Researcher: The binder covers a surface of the Studiervirinae tail fiber assembly protein made mostly of strands and loops, with a few helical residues.

The target sequence is: MYQGTFVNTGTMQIPEWPDVIINVATNEKGESYYDLRNAEGRPEFVVLVHPETGYVTGCNREGNFSFAYPLKVYFMDKVPEDSIENPGIYRWDDEFGWRKRIDVAAWKYNQELESKDEIIMAATSGDFEKVKQIQEWVATAKAYKGNGYEPPLPEKPY

The starting minibinder, 65 residues long, is: GKKEINISLDDYYQVIKLKKAGKSEEEVLKDLLDRNKSNAEKYGLKPEYSGEDLKEFVDKYYKSN

The predicted pose of the binder on its target:
């Protein structure tokens, strides 16, 4: 259940300490994050989503988050269990829901690294058709343009 | 000019809660710094508030209450 994009544009001051600025995260309607988080009957989990990437940057029951820059806030009744310990492996999509974040650059590097030993073994055996097949795979992996989900990562043909 | 101390509303309430629970100034500061570090790690971002601001606020609060 989407609550808005929250940013630290609200403030309050304590009369005793005028040099202390207390920052209050507010959404587009001016609603306080803390009022919504503490509301009776809200869904169990608070989920933070980066507004540009869709990356999940926070997920827990308490909602004890700081807002360094604008973040989308969702209240959810159910979340992936490992998202609480490691929210950074997930991306949220409003149409498709929870999706795992994929490090495409690391995946490409690993395809090249894994293929290095395979090429050496194939070449040592005189199987140069296999060497060409492996090289074509590496070229396919390097040429991939996407986020790891759309389109899906290509698969080895062998 | 004046040096401004920036803290979150959540940190403000946490200091009040822990002091009422009988926690020492050092225990409260450790709690706030650990929370701030954990949030920075989760977000892959810089901490929103400085450790100096958190310490200065906790010190002010304990001297006044």

Modeller: Every structure and outcome here is computed rather than measured, with each effect drawn from a comparison of predicted interfaces. Each round mutates the best design so far, called the parent, and is judged against it.

Researcher: Characterise the binding outcome of E48N, in a binder loop.

Modeller: Predicted binding is about unchanged, so the parent stays. Neither the glutamate version nor the shorter, neutral asparagine version docks reliably, leaving no contacts to compare.

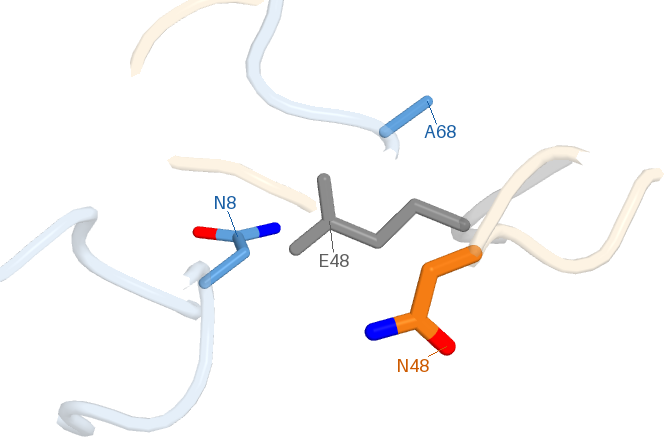
E48N near target Asn8 and Ala68, with the old binder laid onto the new pose, the old side chain gray, the new one orange and target residues blue. Each close-up shows one of several predicted models, with close polar atoms joined by dashes; some don't hold up in repeat predictions, and the text doesn't count them.

Researcher: Claim: the Y43L variant, mutated in helix 2, and the parent bind about equally. True or false?

Modeller: True, as predicted. Trading the aromatic ring for leucine still leaves the binder's placement uncertain, and it keeps Tyr43.

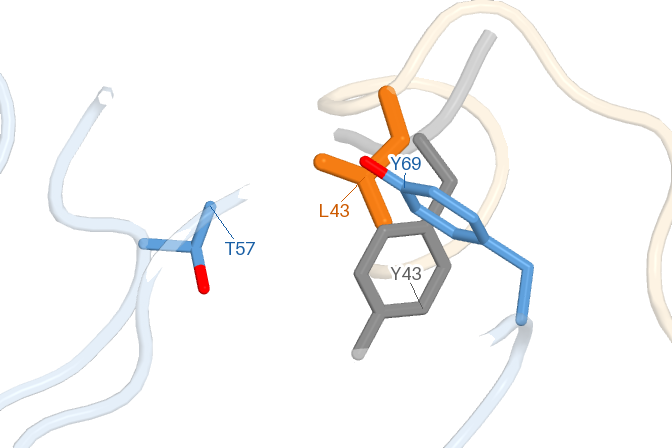
Y43L near target Thr57 and Tyr69, with the old binder laid onto the new pose.

Researcher: What is the expected effect of L9A, in helix 1?

Modeller: It is expected to enhance binding, and this variant becomes the parent. A credible pose now appears: binder Ala9 makes a backbone-to-backbone hydrogen bond with target Asn23 and rests against target Val24 and Tyr34. Leucine may be too bulky to let the backbones approach.

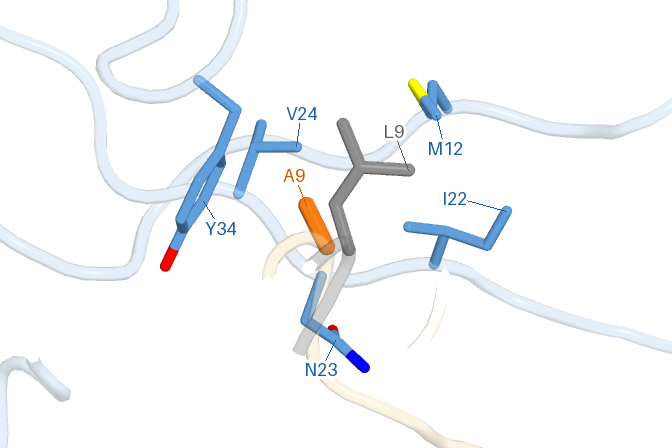
L9A among target Met12, Ile22, Asn23, Val24 and Tyr34.

Researcher: Does E4K, in the N-terminal loop, do anything to binding?

Modeller: Not really; it is predicted to be neutral and is not kept. Both side chains lie against target Ile21. Lysine adds contact with target Asp19 and a hydrogen bond to the target's Pro18 backbone, without evident benefit.

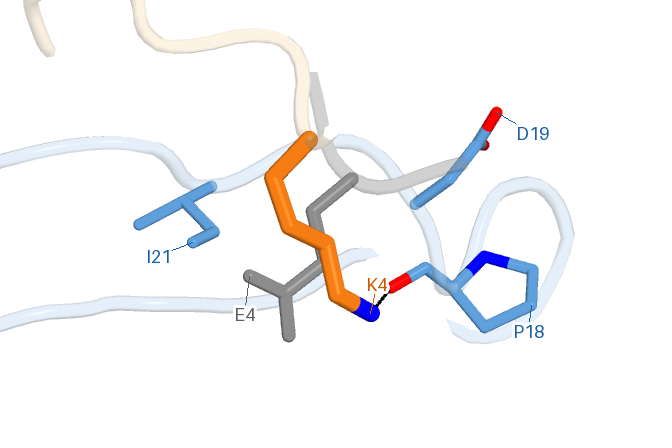
E4K beside target Pro18, Asp19 and Ile21.

Researcher: How would you characterise D10S, in helix 1?

Modeller: Modelled binding is essentially unchanged, so binder Asp10 stays. Aspartate touches target Tyr34 and Asn64 and forms a salt bridge with target Arg37. Serine keeps the Tyr34 contact and makes hydrogen bonds to that residue and the target's Phe65 backbone, perhaps offsetting the lost bridge.

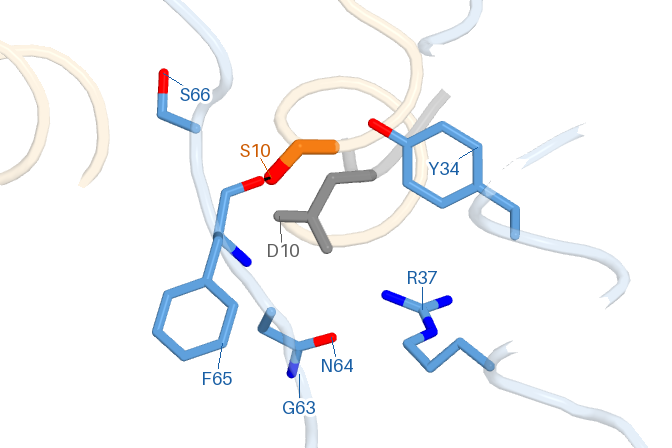
D10S with target residues including Tyr34, Arg37, Asn64 and Phe65.

Researcher: True or false: the F57S variant, mutated in helix 3, binds about as well as the parent?

Modeller: False; it is predicted to bind worse and is dropped. Binder Phe57 sits against target Trp17 and Val20, whereas the serine variant has no dependable placement. A small polar group probably cannot cover this hydrophobic patch.

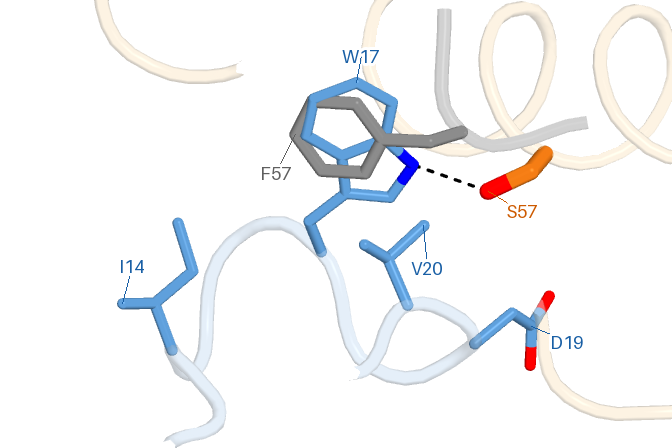
F57S facing target Ile14, Trp17, Asp19 and Val20.

Researcher: Briefly, what should Y49T, in the loop after helix 2, do to binding?

Modeller: It is expected to diminish binding, so binder Tyr49 stays. Tyrosine leans on target Asn23, and with threonine the docking becomes uncertain. The shorter side chain may lack the necessary reach.

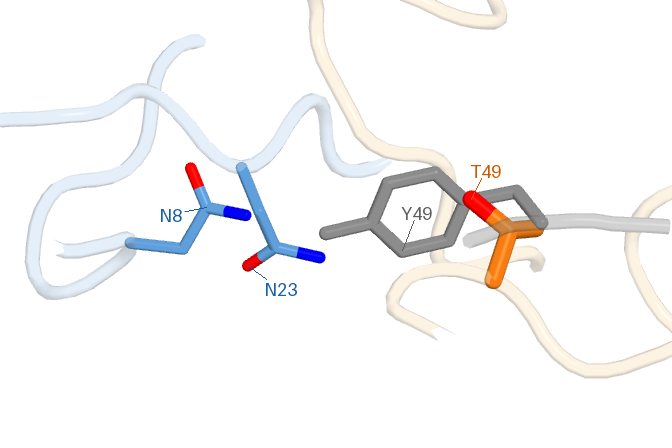
Y49T near target Asn8 and Asn23.

Researcher: Does I7V, in the binder's strand, affect binding at all?

Modeller: Not appreciably in the prediction, and the parent stands. Valine loses isoleucine's packing against target Ile22 but preserves the backbone hydrogen bonds with target Ile21 and Asn23. That strand pairing seems to matter more than the extra carbon.

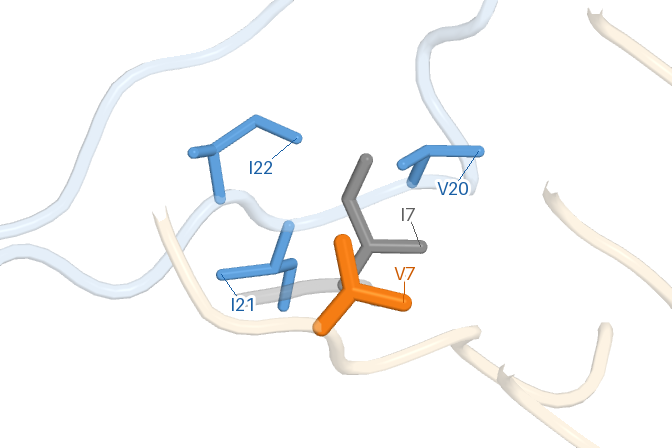
I7V alongside target Val20, Ile21 and Ile22.

Researcher: Characterise the outcome of I7E, Y43Q and K46A together.

Modeller: Predicted binding is greatly impaired, and the set is discarded. In the parent, binder Ile7 pairs with the target strand, binder Tyr43 nestles against target Thr57, Gly58, Phe65 and Pro87, and binder Lys46, in a loop, has no consistent partner. The variant has no trustworthy pose. Polar replacements at largely nonpolar sites are plausible causes, but no mutation can be singled out.

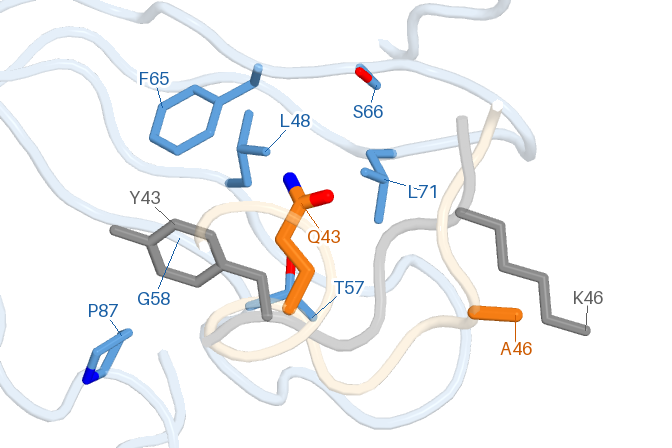
Y43Q and K46A with target residues including Thr57, Gly58, Phe65, Ser66 and Pro87.

Researcher: Claim: S64G, near the end of helix 3, leaves binding about equal. True or false?

Modeller: True, by prediction, so it is not adopted. Binder Ser64 rests on target Trp17 while glycine only grazes it, suggesting that this contact contributes little.

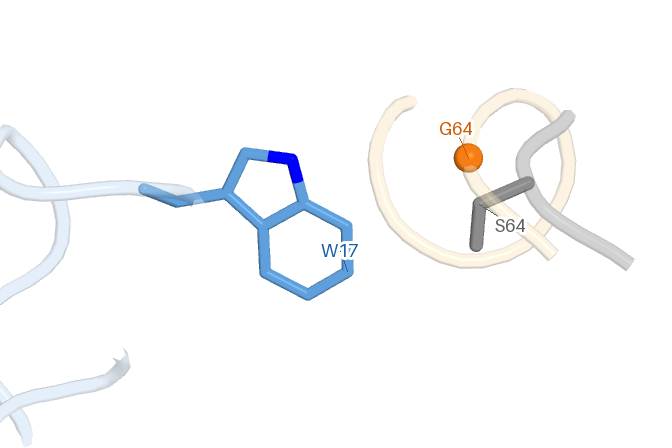
S64G beside target Trp17.

Researcher: What effect is expected from S64D at the same position?

Modeller: Essentially none is expected, and serine stays. Aspartate retains the packing against target Trp17 and adds a hydrogen bond to it. With both substitutions neutral, the position appears tolerant.

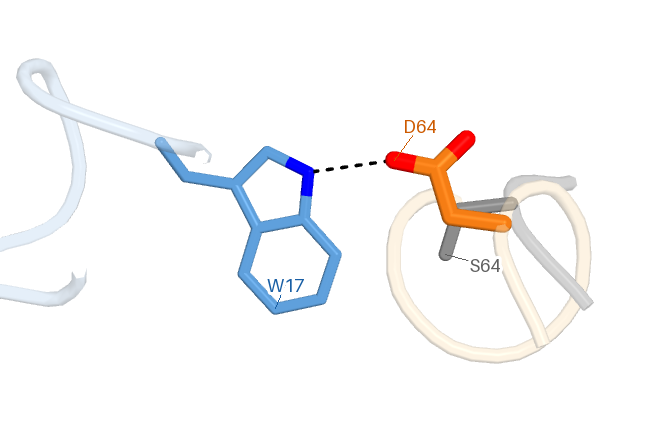
S64D beside target Trp17.

Researcher: Does combining L45K, E48S and F57L do anything to binding?

Modeller: Yes, it sharply weakens predicted binding, and none is kept. In the parent's loop, Leu45 brushes target Phe65, while binder Glu48 contacts target Ser66 and Phe67 and hydrogen-bonds to target Asn8 and the backbone of target Phe67 and Ala68. Binder Phe57 covers target Trp17 and Val20. The variant cannot be placed reliably; lost hydrogen bonds, reduced hydrophobic cover or the new charge could each contribute.

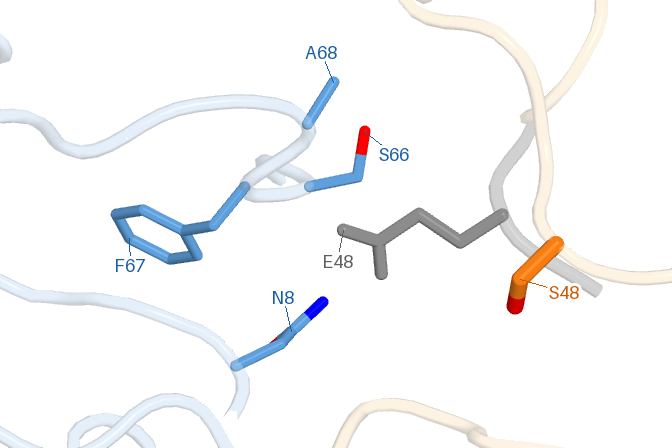
E48S near target Asn8, Ser66, Phe67 and Ala68, with the variant laid onto the parent's pose.

Researcher: Describe the binding outcome of K60L, in helix 3.

Modeller: Computed binding is about unchanged, so lysine remains. Leucine keeps the contact with target Trp17 but gives up target Val20 and a salt bridge to target Asp19. That bridge therefore looks dispensable.

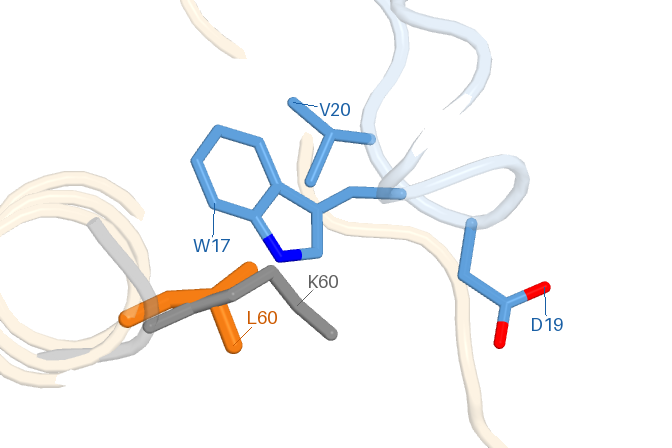
K60L near target Trp17, Asp19 and Val20.

Researcher: True or false: a variant with D10N, plus R35I and A40L in helix 2, binds about as well as the parent?

Modeller: False; it is predicted to bind better, and all three mutations carry forward. Binder Asn10 replaces the salt bridge to target Arg37 with a hydrogen bond and loses packing against target Tyr34 and Asn64. Binder position 35 only skims target Asn64 either way, and position 40 has no stable target contact.

Elsewhere, binder Tyr13 gains target Met12, the binder's Lys46 backbone bonds to target Ser66, and binder Ala9 loses target Tyr34. The binder may settle differently, but the credit cannot be divided among the mutations.

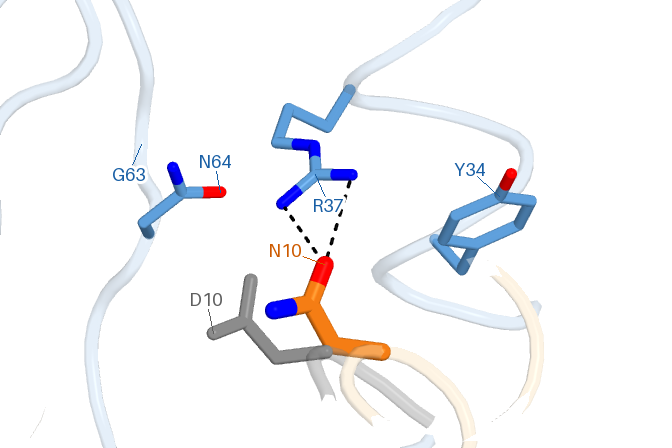
D10N among target Tyr34, Arg37, Gly63 and Asn64.

Researcher: In short, what is the expected effect of N6Y, in the binder's strand?

Modeller: It is expected to diminish binding greatly and is rejected. Binder Asn6 hydrogen-bonds to target Asn23; tyrosine lies against target Ile21 instead. Binder Ile7 also loses a backbone hydrogen bond to target Asn23, and binder Ala9 loses target Val24, so the large ring probably disturbs the neighbouring fit.

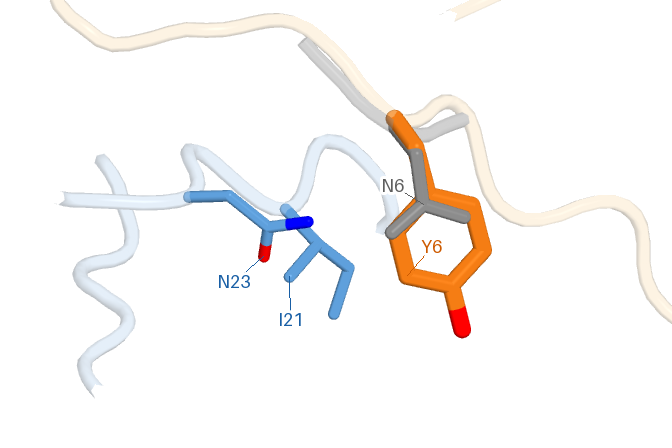
N6Y beside target Ile21 and Asn23.

Researcher: Does K3R, in the N-terminal loop, change binding at all?

Modeller: Yes, it strengthens predicted binding and joins the parent. Both positively charged residues merely graze target Asp19, so local contacts do not explain the gain. Farther away, binder Asn10 picks up packing with target Asn64, and binder Lys60 with target Val20.

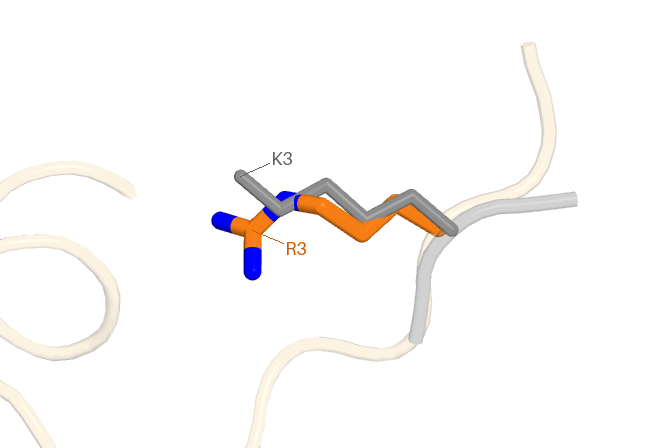
K3R, with no target residue close enough to be drawn.

Researcher: Characterise the binding outcome of K46P, in the loop after helix 2.

Modeller: Predicted binding improves, and proline is kept. In this parent, binder Lys46 only lightly touches target Ser66 and Ala68. Proline makes a backbone hydrogen bond to the former and sits against the latter, while binder Leu45 gains target Thr57. Proline's ring restricts the backbone, which may hold the loop in a suitable shape.

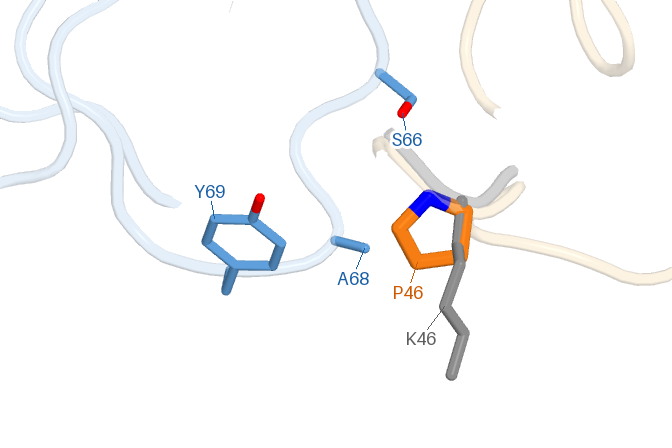
K46P near target Ser66, Ala68 and Tyr69.

Researcher: Which design is best overall?

Modeller: The one carrying K3R, L9A, D10N, R35I, A40L and K46P. It has a confidently modelled interface and is predicted to bind far better than the start.

Its sequence is: GKREINISANDYYQVIKLKKAGKSEEEVLKDLLDINKSNLEKYGLPPEYSGEDLKEFVDKYYKSN

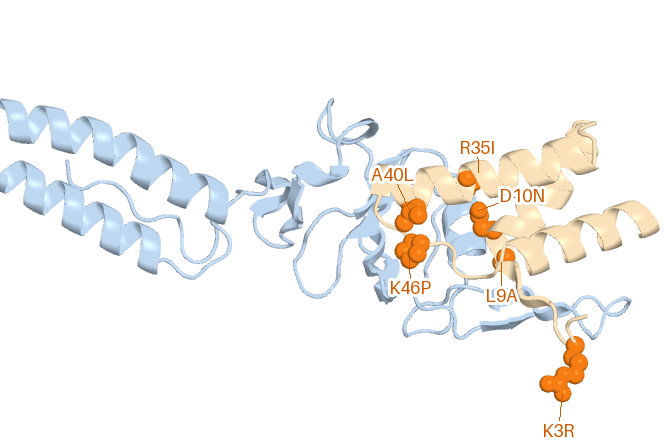
The whole final complex, with the target pale blue, the binder pale orange and side chains that differ from the start as orange spheres.

Researcher: What does this target want from a binder?

Modeller: The predictions favor a strand whose backbone, at binder Ile5 and Ile7, pairs with target Asp19, Ile21 and Asn23. Beside it they favor a compact hydrogen-bonding residue at binder position 6 and a small one at 9. Aromatic side chains supply much of the packing: binder Phe57 on target Ile14, Trp17 and Val20, binder Tyr49 on target Asn23, and binder Tyr43 around target Phe65 and Pro87. Binder Tyr12 and Tyr13 cover target Met12, though no round tests them.

Along the target loop from Phe65 to Tyr69, the favored design offers hydrophobic Leu45, rigid Pro46 and hydrogen-bonding Glu48, with only proline's benefit shown separately. The predictions argue against bulk at binder positions 6 and 9, small polar replacements at 49 and 57, and either combined change that abolishes reliable docking. Extra hydrogen bonds at binder positions 4 and 64 bring no predicted gain.